The binder covered a surface of a Vibrio thioredoxin domain-containing protein where exposed loop backbone ran beside a proline and a phenylalanine, with basic side chains around the rim. All structures and binding effects described here were computed, and none was measured experimentally.

Target sequence: MKFTRTLLTVAIALVPLFSHAAEKTSEEKLQEITQLLKENPQILDSLHQNLQDYVAYQKTFNATLDEARAYLNDGKHSYFGAENPELTIINVTDYSCPFCKRLEGELVKVEKEYPQVKVLNMTVSFKEQYEKNGYNSASYALNVWQNQHDKYKQVHDLLVKKPGPHDASSLQKIAKKTGTEAQLVDDKETKALLDKNYEYFTRLGLRGTPAIIINDQVIPGYVPFEELEKVIDQELKK

Starting binder, the first reference: RTFIYAYMEPDGTIVLRSNGKVYRFEFDSDDDDDDDDDDEVEYNVKIIDEDGKVRTETIRAKNLDDLVDKIVELFKELISS

Binder A6 and M8 made backbone hydrogen bonds with target Y222 and T209, respectively. The binder's first helix laid L64, V68 and V72 over target P98 and F99, while its D65 and D69 formed salt bridges with target K101 and R102. All mutations below were in the binder.

The variant N63→T, L64→I, D65→V and D69→E left predicted affinity about the same. The pose shifted and both helix salt bridges disappeared, while I64 reached beyond target P98 to K101 and P163. The added packing may have offset the lost charge pairs.

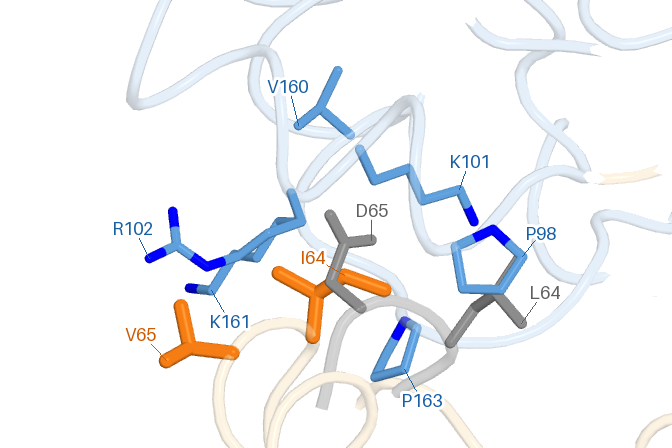
L64→I and D65→V near target P98, K101, R102 and P163, with old side chains in gray overlaid on the new pose, new ones in orange and target residues in blue. Dashes in these pictures mark polar contacts in a single prediction; some don't hold up in repeat predictions, and the text doesn't count them.

D33→Y with V68→L was computed to be neutral. The longer leucine met the same target residues as valine, P98 and F99. In a binder loop, Y33 gained contact with target P163, but binder D65 lost its salt bridge.

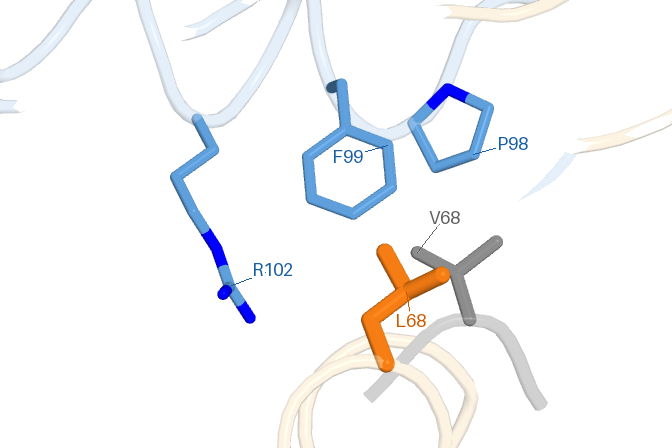
V68→L beside target P98, F99 and R102.

With A6→S, Y7→I, L64→Q and D69→L, predicted affinity hardly moved. S6 retained the backbone bond to target Y222, and I7 added contact with target T209. On the helix, Q64 left target P98 for P165, and L69 gave up the salt bridge.

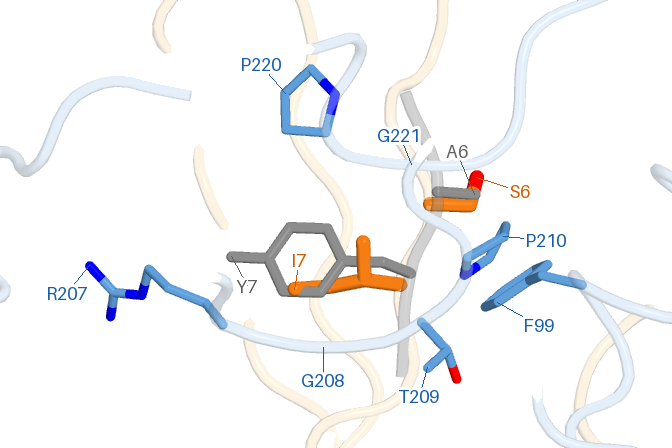
Y7→I and A6→S with target F99, R207, G208 and T209.

E9→N and P10→Y, where the first strand ran into a loop, also made little difference to predicted affinity. In a shifted pose, Y10 kept target F126, lost F201 and formed a backbone hydrogen bond with R207. N9, like the glutamate before it, only grazed the target.

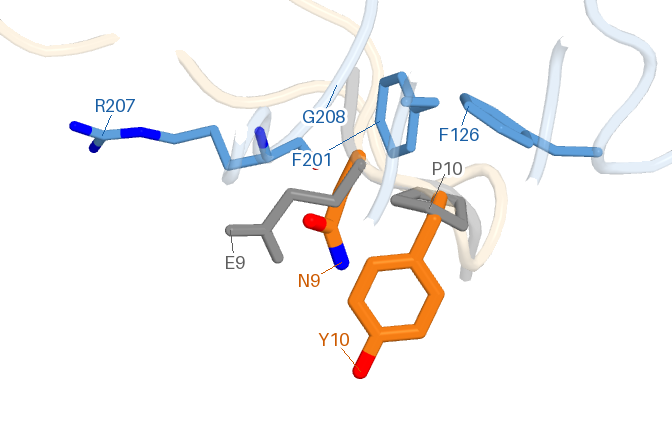
P10→Y and E9→N near target F126, F201 and R207.

F27→L with D65→L increased predicted affinity, and this variant became the reference. Aspartate had paired with target K101 and hydrogen-bonded to the G164 backbone. Leucine instead rested against target P98, K101, R102 and P163, plausibly suiting the proline rings and the nonpolar stems of the basic side chains. Binder position 27, in the third strand, had no stable target contact before or after, but an effect through the fold could not be excluded.

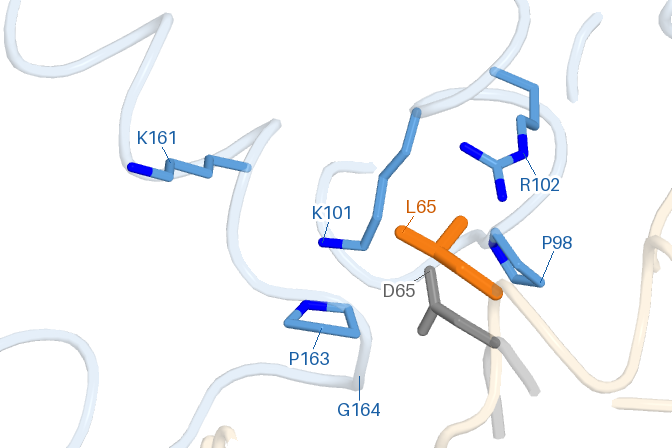
D65→L among target P98, K101, R102 and P163.

For Y5→E, A6→P, L64→V and V68→T, predicted affinity was higher again, and all four were carried into the new reference. T68 kept valine's contacts with target P98 and F99 and added a hydrogen bond to R102, as its similar shape and extra hydroxyl allowed. Position 64 moved from target P98 to K101, R102 and P163. P6 preserved the backbone bond to target Y222 and also nestled against that residue, while E5 retained target V223 but lost I219 and P220. Elsewhere, binder D37 gained a salt bridge to target K161. No single mutation could be credited.

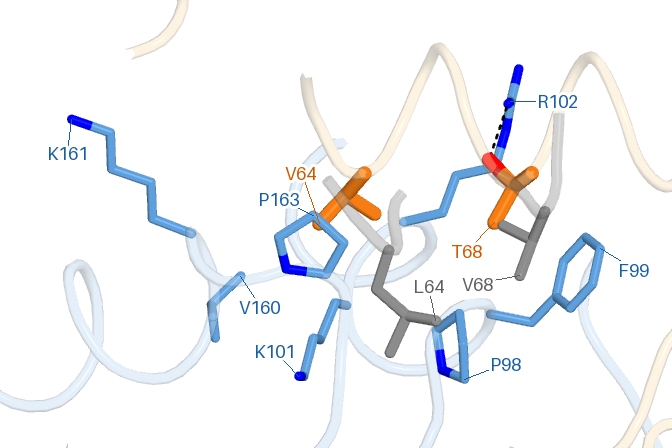
L64→V and V68→T near target P98, F99, R102 and P163, with the old binder overlaid on the new pose.

M8→A with N63→R had no appreciable effect on predicted affinity. Alanine lost methionine's contacts with target D94 and S96 but kept C97 and the backbone bond to T209, suggesting that the main chain mattered more here. Position 63 still only brushed target P163.

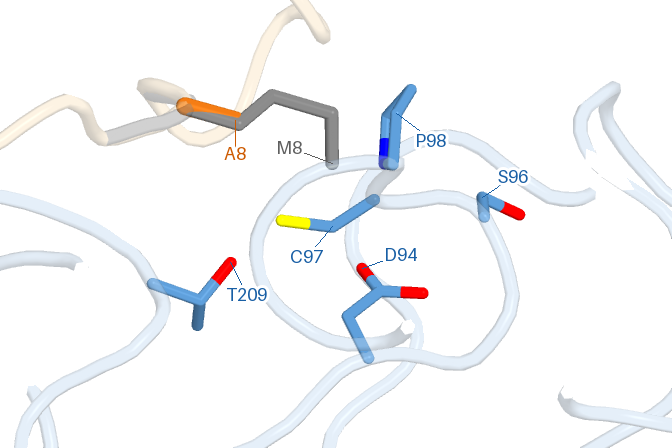
M8→A beside target D94, S96, C97 and T209.

The combination F3→H, P6→A, Y7→F and R17→E was computed to be neither favorable nor unfavorable. In the second strand, E17 replaced a like-charge approach to target R207 with a salt bridge, and F7 stayed against that arginine. Possibly offsetting this, H3 lost target E227 and A6 lost the packing against target Y222, though its backbone bond survived.

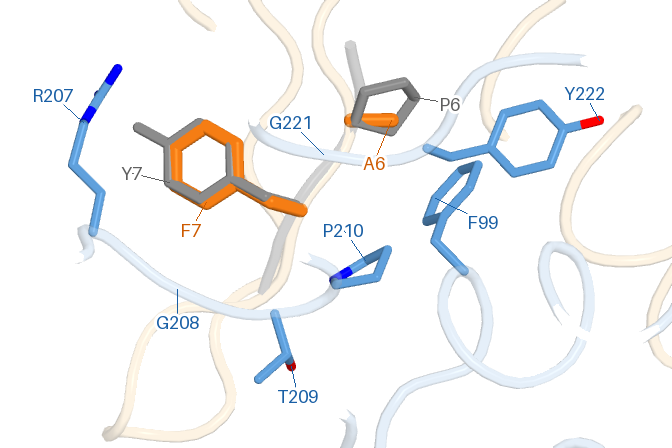
P6→A and Y7→F with target F99, R207 and Y222.

After Y7→F and D11→S, predicted affinity stayed level. Either aromatic ring lay against target R207, so the tyrosine hydroxyl appeared dispensable. Loop position 11 remained at the fringe of target K127.

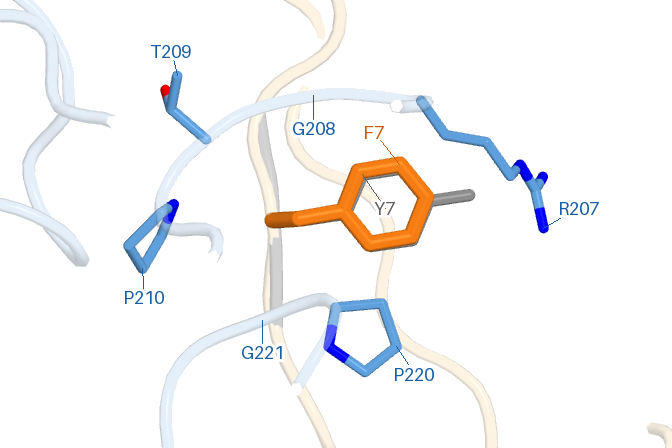
Y7→F near target R207, G208 and P220.

D28→N with S29→E left predicted affinity essentially unchanged. Position 28 stayed off the interface, while E29 formed a new salt bridge with target K162. Such a pair on a loop may gain little over contact with water.

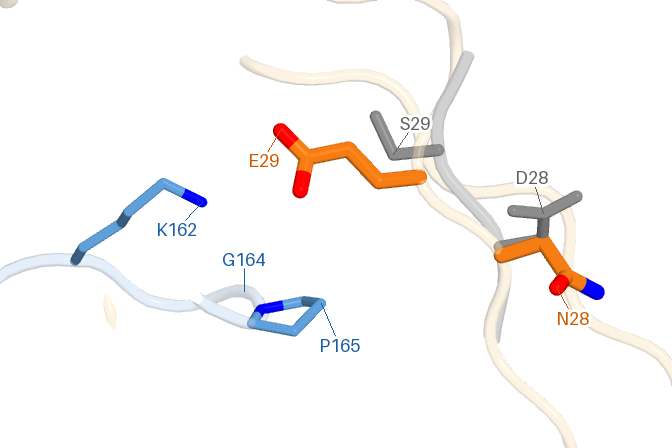
S29→E and D28→N with target K162, G164 and P165.

The helix mutations L65→A and L67→K were neutral in the prediction. By this stage L65 contacted only target R102, and alanine preserved that interaction. K67 kept target P98 and added packing and a hydrogen bond to the P163 backbone, while binder D37 lost its bridge to target K161.

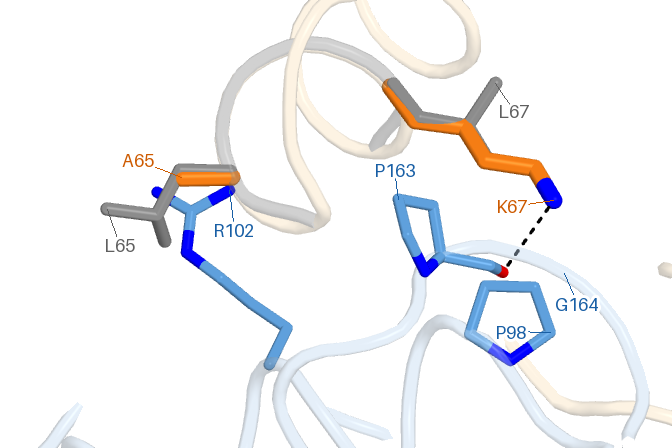
L67→K and L65→A near target P98, R102 and P163.

With L67→I and T68→K, predicted affinity decreased sharply, and the reference was retained. K68 still lay over target P98 and F99, but it put a positive charge beside R102, where threonine had made a hydrogen bond. I67 lost its hold on target P98. Repulsion and lost packing probably both contributed, and a new salt bridge from binder E9 to target R207 did not compensate.

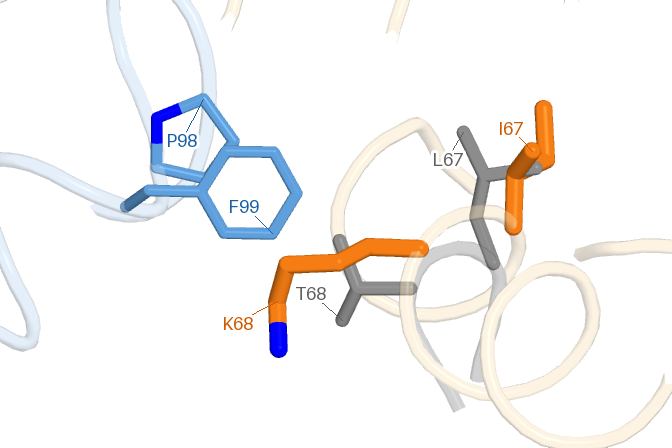
T68→K and L67→I beside target P98 and F99, with the old binder overlaid on the new pose.

D11→S with Y43→F gave a predicted affinity close to that of the reference. In the fourth strand, F43 sat more closely against target P163 and G164 than tyrosine had, and S11 remained marginal to target K127. The contacts did not explain why closer packing brought no gain.

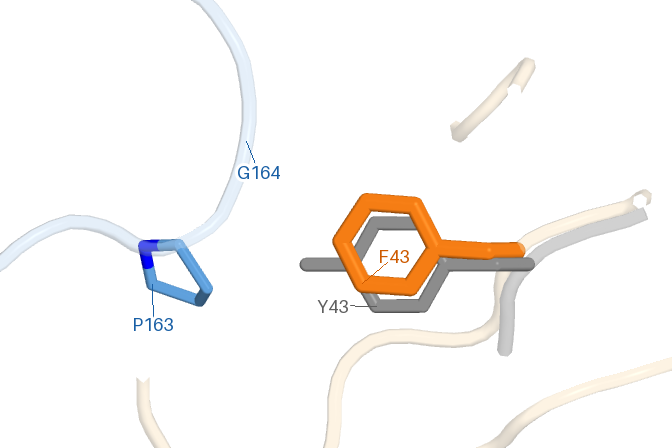
Y43→F next to target P163 and G164.

F3→M and D69→L produced no clear change in predicted affinity. M3 kept target E227 and added V223. L69 exchanged the salt bridge with target R102 for nonpolar contact, again suggesting that an acid was optional at this helix position.

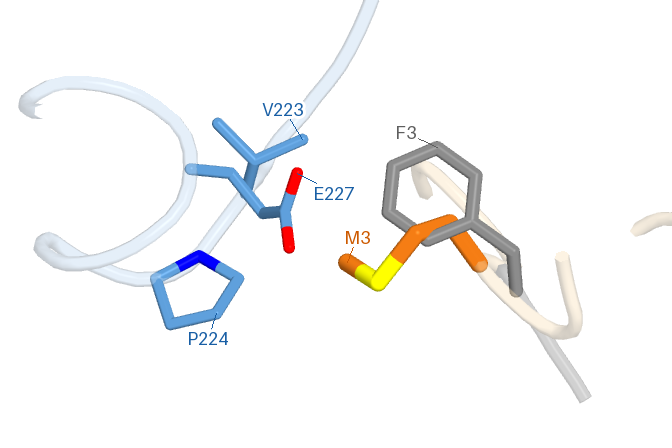
F3→M with target V223, P224 and E227.

The loop mutations P10→V and D37→Y were computed to be about neutral. Valine covered target F126 and F201 as proline had, consistent with their similar size and nonpolar character. Y37 lost the salt bridge to target K161 at no evident cost.

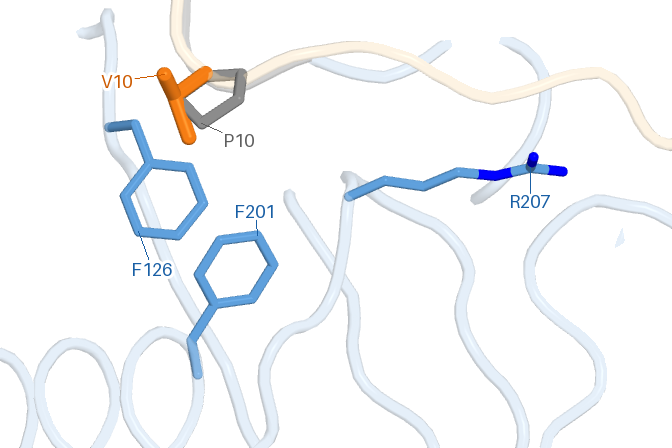
P10→V near target F126, F201 and R207.

With E5→Q and Y43→A, predicted affinity held steady. Q5 stayed against target V223 and added a hydrogen bond to the P220 backbone. A43 lost a weak contact with target P163 and G164, while binder V41 and L67 settled against P163, perhaps filling in for it.

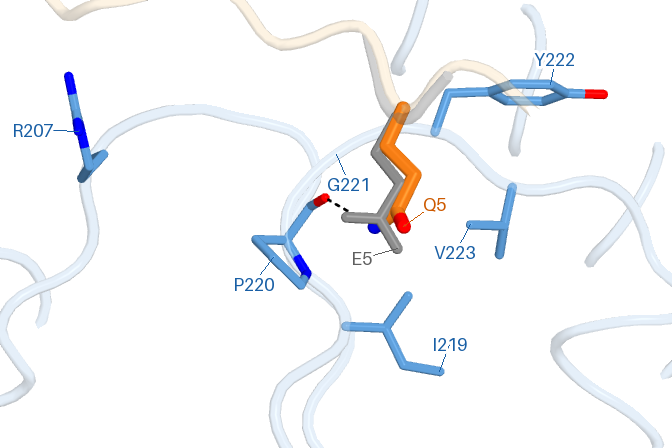
E5→Q beside target I219, P220 and V223.

F3→Y with I71→D was computed to be strongly unfavorable and was not kept. The pose shifted, Y3 lost target E227, and D71 no longer met target F99. Replacing a nonpolar helix residue with a charge beside that ring was the likelier cause, since the earlier variant containing H3 had lost E227 without a net penalty. Neither mutation was tested alone, however.

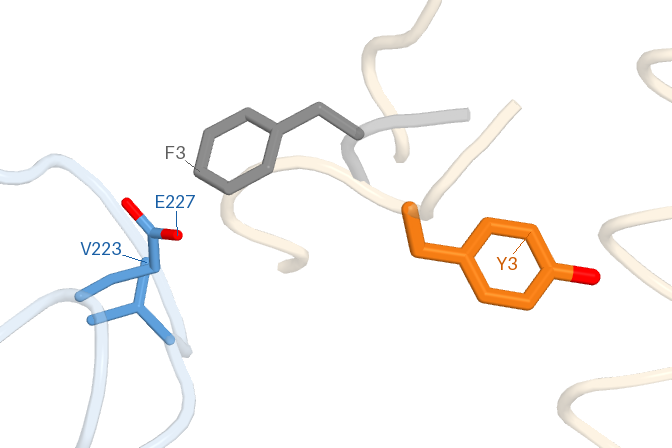
F3→Y with target V223 and E227.

The best design carried Y5→E, A6→P, F27→L, L64→V, D65→L and V68→T, and its predicted affinity was higher than that of the starting binder.

Final sequence: RTFIEPYMEPDGTIVLRSNGKVYRFELDSDDDDDDDDDDEVEYNVKIIDEDGKVRTETIRAKNVLDLTDKIVELFKELISS

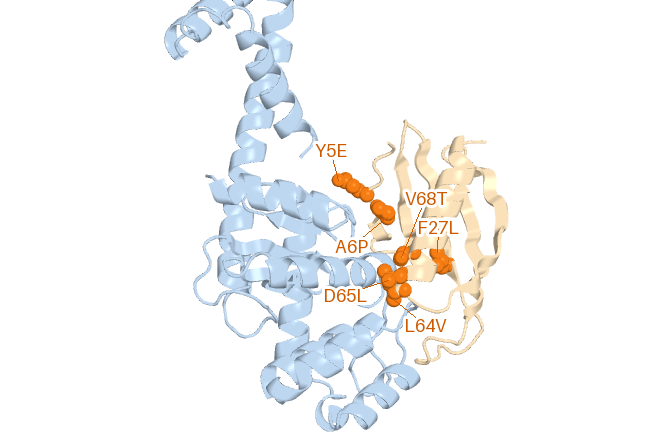
The final complex, with the target in pale blue, the binder in pale orange and side chains that differ from the start as orange spheres.

Overall, the predictions favored a binder that covered target P98 and F99 with largely nonpolar side chains, here I14, L67, T68, I71 and V72. Backbone hydrogen bonds from binder positions 6 and 8 to target Y222 and T209 persisted throughout, with proline, alanine or serine at 6 and methionine or alanine at 8. A compact nonpolar residue at 10 fitted target F126 and F201.

Toward target K101, R102 and P163, the favored combinations placed aliphatic residues at binder positions 64 and 65 and a small hydrogen-bonding residue at 68. Variants that added or removed peripheral salt bridges generally changed predicted affinity little. The features to avoid, each inferred from a paired mutation, were a positive charge at 68 beside target R102, loss of the packing between 67 and target P98, and an acid at 71 facing target F99.